Mutations at the interface between a minibinder and a bifunctional nuclease family protein

The surface that the binder covers on its target, a bifunctional nuclease family protein from an Elusimicrobiota bacterium, runs from a group of strands, across neighbouring loops, to a helical region. The binder is a 68-residue minibinder with two helices. All structures and binding effects described here are computed rather than measured.

Target sequence: MAVETRIYSLANVGGQAVLVLEEVNGPRLLPVWIGLYEGGSIGMALAGQKFPRPLTHDLLLDALEKLGATLDKVVITELKDSTFFAEVHLARPVGPLVLDARPSDSIALAVRRNRPIFVAEAVFEACPPLLKPISDEEVEDFKKKLDTMTPEDFFRDLKKKGDAPGDSGSDAP

Starting binder sequence: FEEELREYQARERSYGRQFYIILEYLQNNPGISEEERQAKKDEFFITLEKLRHVRLLIPLMKMVMAAQ

Folding the sequences together gives this model.
Amino acid sequence: MAVETRIYSLANVGGQAVLVLEEVNGPRLLPVWIGLYEGGSIGMALAGQKFPRPLTHDLLLDALEKLGATLDKVVITELKDSTFFAEVHLARPVGPLVLDARPSDSIALAVRRNRPIFVAEAVFEACPPLLKPISDEEVEDFKKKLDTMTPEDFFRDLKKKGDAPGDSGSDAP
Amino acid sequence: FEEELREYQARERSYGRQFYIILEYLQNNPGISEEERQAKKDEFFITLEKLRHVRLLIPLMKMVMAAQ
Repeated sequence: MAVETRIYSLANVGGQAVLVLEEVNGPRLLPVWIGLYEGGSIGMALAGQKFPRPLTHDLLLDALEKLGATLDKVVITELKDSTFFAEVHLARPVGPLVLDARPSDSIALAVRRNRPIFVAEAVFEACPPLLKPISDEEVEDFKKKLDTMTPEDFFRDLKKKGDAPGDSGSDAP
Repeated sequence: FEEELREYQARERSYGRQFYIILEYLQNNPGISEEERQAKKDEFFITLEKLRHVRLLIPLMKMVMAAQ
């Protein structure tokens, strides 16, 4: 069983790139530790940056397409011994082809062609739980409340949700 | 690296307090212009985005430290 995800964030932490994927229809995040170069390639694709010469991931897609294959999807299939495994699924007239790939490379291709990124359920289960820190729904709820209520009403709602107003370490609204 | 984590944890606390400071300002200054009021609401949501970012990075930093 695999769930659809999308890129939530790309960050540099401790000198390493970390690509964070989010469930499209759920609260889970998956951190995937990748190389800085591969992170740069993904970051450039996300920004829509264009270059006079094709980057390696662009060249690979061009070669695959000229040979009659098109990118269908990518799947992060397994976490084993701290290593993520991924598949690149290609559609061809003569039948589908699946390539073994690093998650970083597979995602770099998927971003360039706007193709879905899937994560096997077992991969989420193998990782320590990581959840969206403040959901998009919560952000919209705050926006609505600020447009319609006084500051006193807003403080009252924060207390009802069990958040202590106040000091360090508590979840904010 | 531990110092960087402490800095992010302090930012988390600071951004949490900023919500209440902004709301208290709006309550205590009812005579401000609509433009000023909207600017403070915008500041609130900028603070919220900073908080989301910091709350993502803190556990990621802890994961790196635990792998050391």

Each mutant is made from, and compared with, the best design so far, called the template. In F45Y+L48R, both mutations fall in the binder's second helix, where F45 lies against target F142, K143 and L146, and L48 against target I134, V139 and F142. Applied to the starting design, they yield a binder predicted to be looser. No reliable pose emerges. Placing a charge among nonpolar side chains may be the cost, although the added hydroxyl could also contribute.

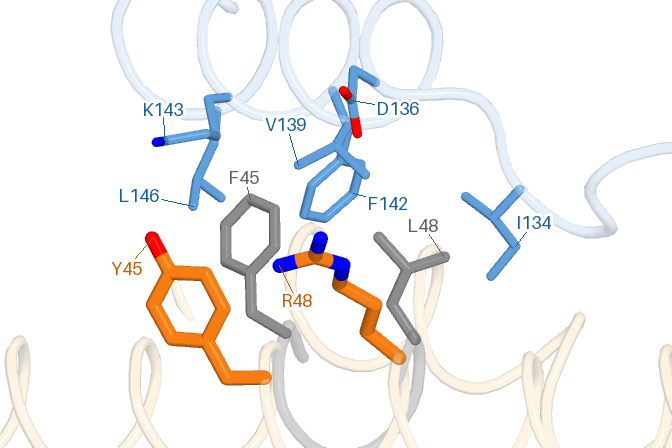
Binder L48R and F45Y, with old side chains gray and new ones orange, beside target I134, V139, F142, K143 and L146 in blue. Each close-up shows one of several predicted models, with close polar atoms joined by dashes; the text goes by what most predictions agree on, which may be fewer bonds.

E7S+Q27N alters the first helix, where E7 has no lasting contact and Q27 grazes target P151. Carrying both, the binder is predicted to be stronger, and it becomes the template. S7 stays free, while N27 hydrogen-bonds to the backbone of target M149, and binder E4 and M61 gain contacts with target G14. The shorter amide may suit the distance to that backbone, but its effect is not isolated.

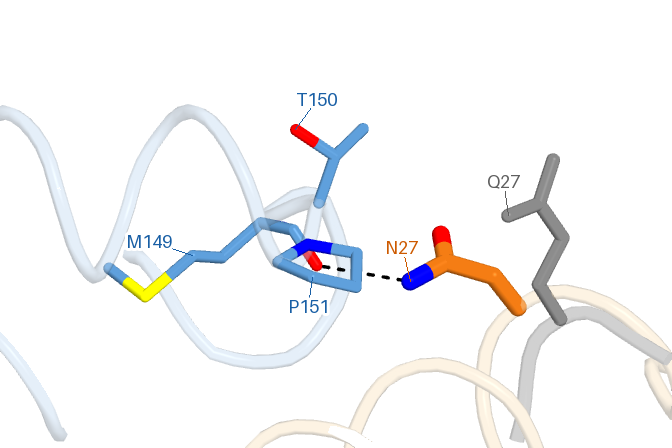
Q27N near target M149, T150 and P151, with the old binder laid onto the new pose.

G16L+F19I replaces a glycine that brushes target F155 and a phenylalanine resting on target F154. The mutant's predicted affinity increases, and both mutations are kept. L16 now packs against F155 and I19 retains F154, while binder L23 and F44 gain target M149 and binder N27 gains target T150. Leucine plausibly covers more of the aromatic ring and steadies the helix better than glycine.

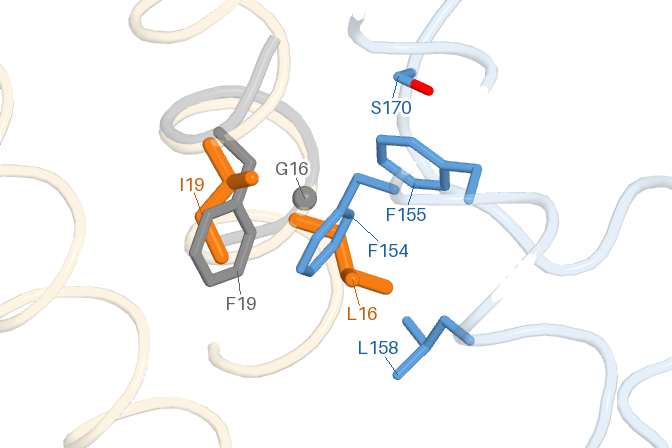
G16L and F19I beside target F154, F155 and L158.

R13T+R52Y removes two arginines. R13 has no persistent partner, whereas R52 forms a salt bridge with target D136, hydrogen-bonds to the backbone of I134 and lies along I134 and V139. The pair greatly weakens modelled binding, and the binder can no longer be placed with confidence. Loss of R52 is the likelier cause, since tyrosine cannot replace its charge.

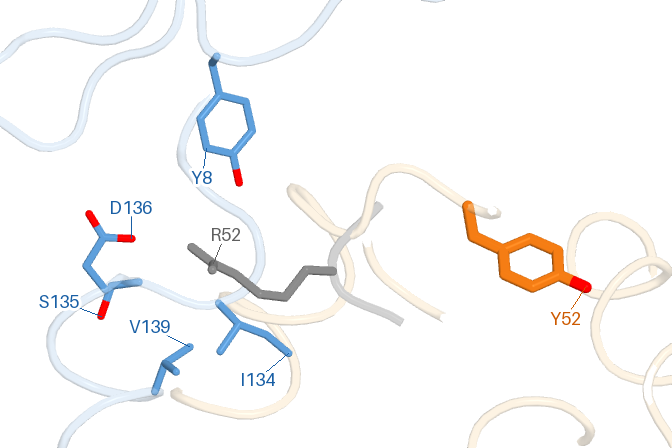
R52Y near target I134, D136 and V139, with the mutant laid onto the template's pose.

L23F+N27V changes first-helix neighbours: L23 contacts target M149, T150, P151 and F154, and N27 meets T150 and the M149 backbone. With these mutations in place, the target is predicted to be engaged far worse. The pose is uncertain. Valine's side chain cannot make the hydrogen bond and phenylalanine adds bulk, but their contributions cannot be separated.

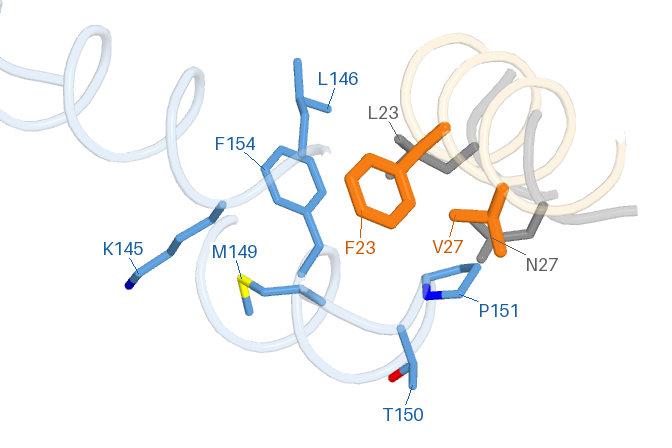
L23F and N27V beside target M149, T150, P151 and F154.

In R17F+K41Q, R17 has no stable contact, while K41 leans on target L146 and pairs with the charge of D147. The mutations yield a looser binder in the prediction. F17 finds no partner, Q41 keeps L146 and hydrogen-bonds to D147, and further along, binder L56 gains target L130 as binder L60 loses target V13. A neutral amide may be a poorer partner for aspartate than lysine is.

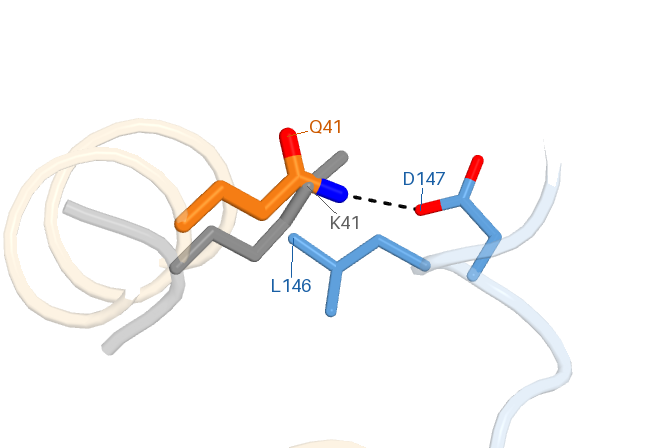
K41Q beside target L146 and D147.

P59I replaces a second-helix proline that rests on target L130. Carrying it, the binder is expected to be much weaker than the template. No dependable pose is found, so the contacts do not explain the loss.

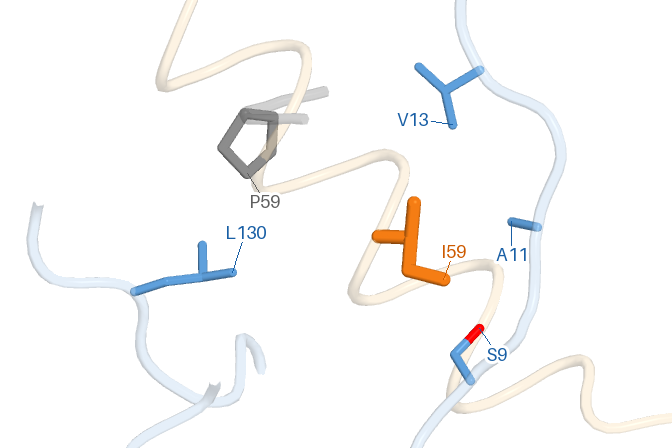
P59I near target S9, A11, V13 and L130, with the mutant laid onto the template's pose.

Y8F+L26M concerns binder Y8, which only skims target N12 and V13, and binder L26, which touches nothing consistently. Computed affinity increases, and this mutant becomes the template. F8 still skims V13, M26 reaches target L146, and binder L56 gains target L130. The longer, flexible methionine may extend the nonpolar contact, though removal of the hydroxyl could share the credit.

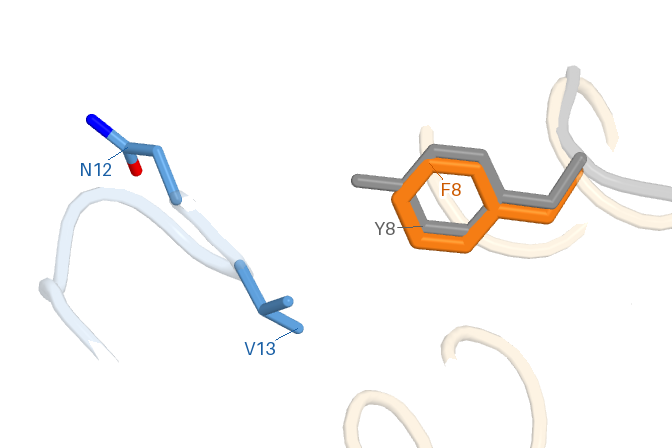
Binder Y8F beside target N12 and V13.

In E24Y+L60V, E24 lies at the edge of target P151, and L60 sits among target V13, V18, P31 and W33. The pair sharply weakens predicted binding. Y24 remains marginal, while V60 keeps V18 and P31 and adds L130 but loses V13 and W33. Binder M63 picks up target P31 and P128, and binder M61 leaves target G14. Valine is probably too short to span this patch, although E24Y may also matter.

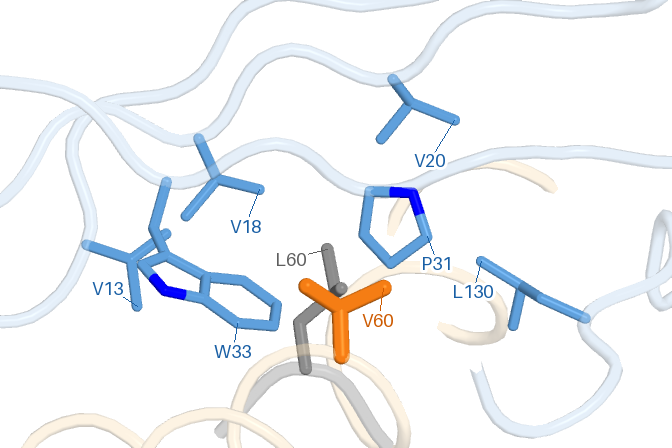
L60V among target V13, V18, P31, W33 and L130.

F1D puts an acid at the binder's amino terminus, where phenylalanine lies against target G14. With it in place, the target is predicted to be engaged about as well as by the template, which is retained. D1 makes no lasting contact, suggesting that the terminal ring contributes little.

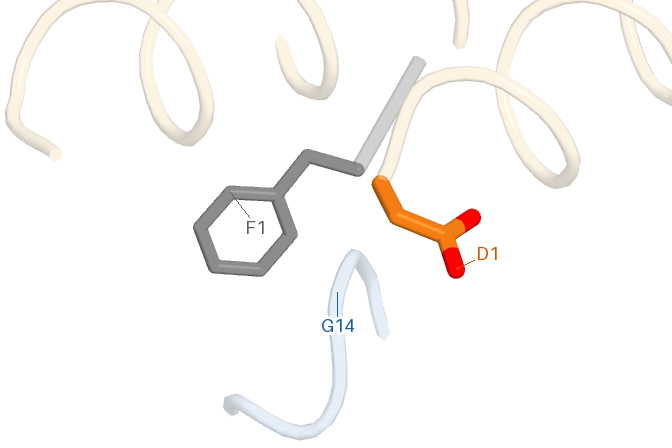
F1D beside target G14.

H53E changes a second-helix histidine that lightly touches target S9 and A11. It yields a binder modelled as roughly equivalent to the template and is not carried forward. E53 has no steady partner, and the contact it gives up is presumably too faint to matter.

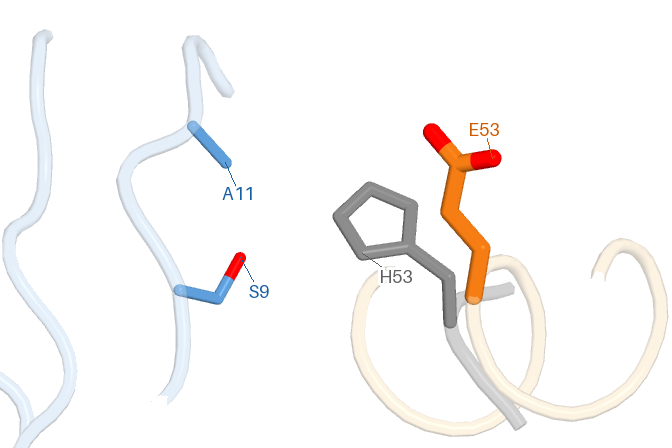
H53E beside target S9 and A11.

E36V replaces a glutamate early in the second helix that has no regular contact with the target. Carrying it, the binder is expected to be little different, and the template stands. V36 is likewise unengaged, consistent with a position outside the interface.

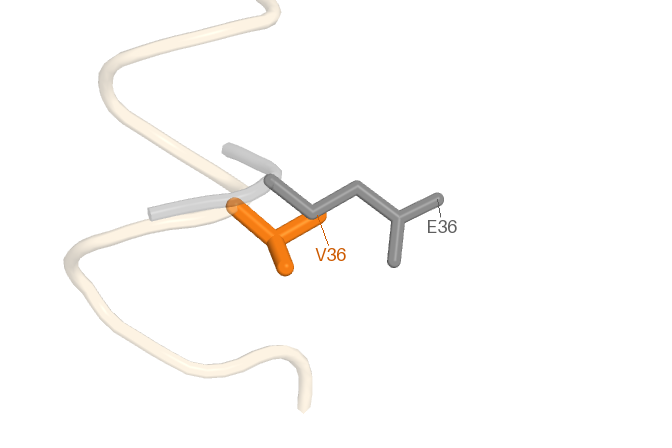
E36V, with no target residue close enough to be drawn.

M26Q+L48S substitutes polar side chains for M26, which touches target L146, and L48, which in this template contacts target V139 and F154. Predicted affinity decreases steeply, and no trustworthy pose remains. Either mutation could be responsible, but together with the earlier mutant containing L48R, the result suggests that position 48 needs a hydrophobic side chain.

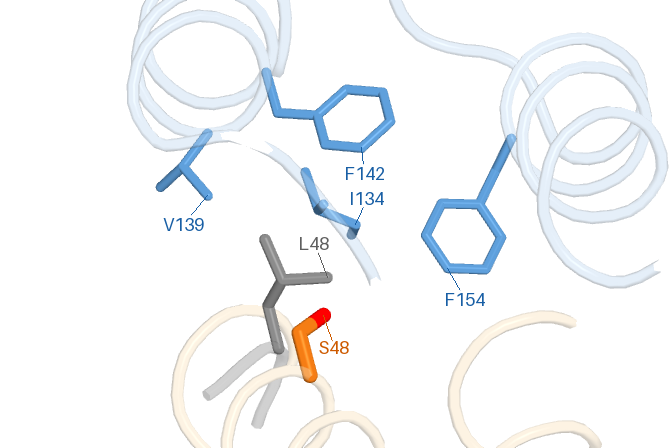
L48S among target I134, V139, F142 and F154.

In Y20Q+L23F, Y20 covers target P151 and F155, and L23 lies against target M149, T150, P151 and F154. The pair weakens computed binding. Q20 keeps only F155, whereas F23 keeps all of leucine's partners and adds L146. The first helix gains other contacts, with target P151 and L158, but binder F44, L48 and L51 lose target M149, F154 and I134, respectively. The larger ring may displace the second helix, or the missing tyrosine may account for the loss.

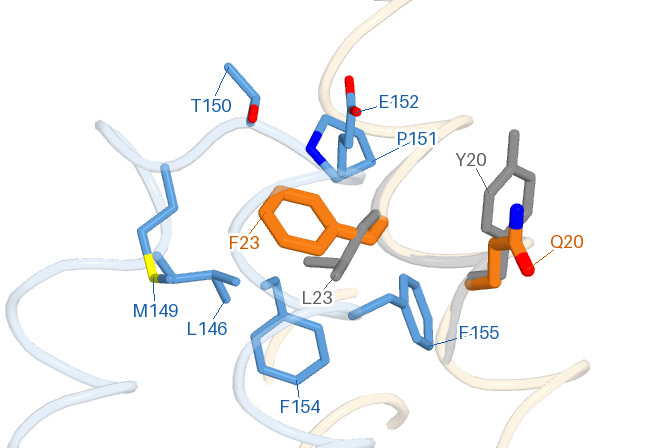
L23F and Y20Q beside target L146, M149, P151, F154 and F155.

L16N exchanges a leucine that contacts target F155 and P165 for a polar residue of similar size. With it in place, the target is predicted to be engaged less well. N16 holds neither contact. Because this mutation is made alone, it supports the inference that nonpolar packing at position 16 is useful.

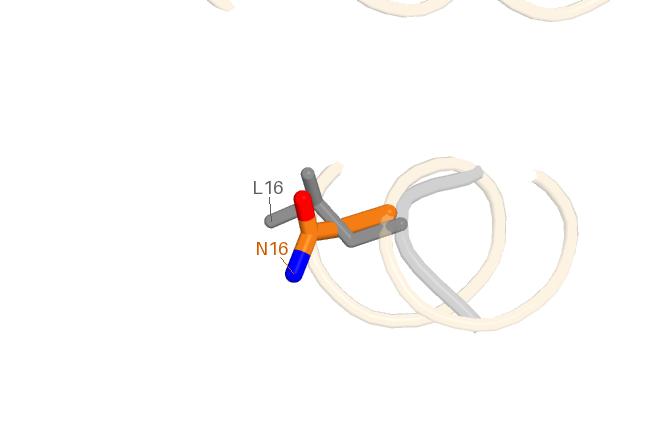
L16N, with the old binder laid onto the new pose and no target residue close enough to be drawn.

P59I is now applied to the template that includes Y8F+L26M, in which the proline still rests on target L130. It yields a binder predicted to be tighter and is kept. I59 only grazes target L130 and P133, but binder L56 gains target L29 and P133, while binder R52 comes near the like charge of target K132. A local adjustment may improve packing around L56. The contacts do not explain why the same mutation fares so much worse without the distant Y8F+L26M.

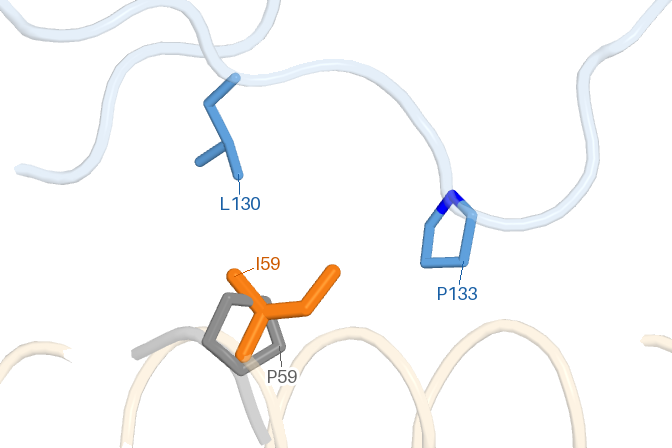
P59I beside target L130 and P133.

The best design overall thus carries E7S+Y8F+G16L+F19I+L26M+Q27N+P59I. It is predicted to bind far better than the starting design, and its interface is modelled with confidence.

Final binder sequence: FEEELRSFQARERSYLRQIYIILEYMNNNPGISEEERQAKKDEFFITLEKLRHVRLLIILMKMVMAAQ

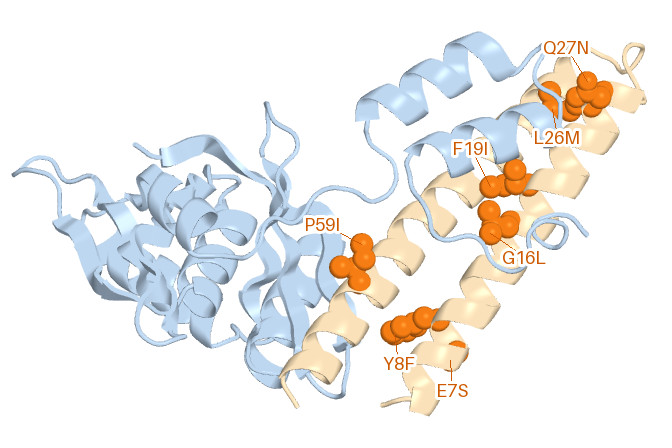
The final complex, with the target pale blue, the binder pale orange and the side chains that differ from the start as orange spheres.

The predictions favor a long hydrophobic face on the binder. In the first helix, L16, I19, Y20 and L23 cover the target around P151, F154 and F155. In the second, F44, F45 and L48 meet target V139, F142, L146 and F154, while L56 and L60 reach the strands around target V13, V18, V20 and W33. The favored polar residues have specific partners: binder N27 offers an amide to the backbone of target M149, and binder K41 and R52 offer positive charges to target D147 and D136. Of these preferences, only leucine at 16 is tested in isolation, and the others rest on paired mutations or on contacts alone. Isoleucine at 59 is favored only in the template containing F8 and M26.

Binder positions 1, 36 and 53 tolerate the substitutions tried. The predictions disfavor mutants that put polar side chains at 16 or 48, remove the positive charge at 41 or 52, shorten L60, or enlarge L23 while giving up Y20 or N27.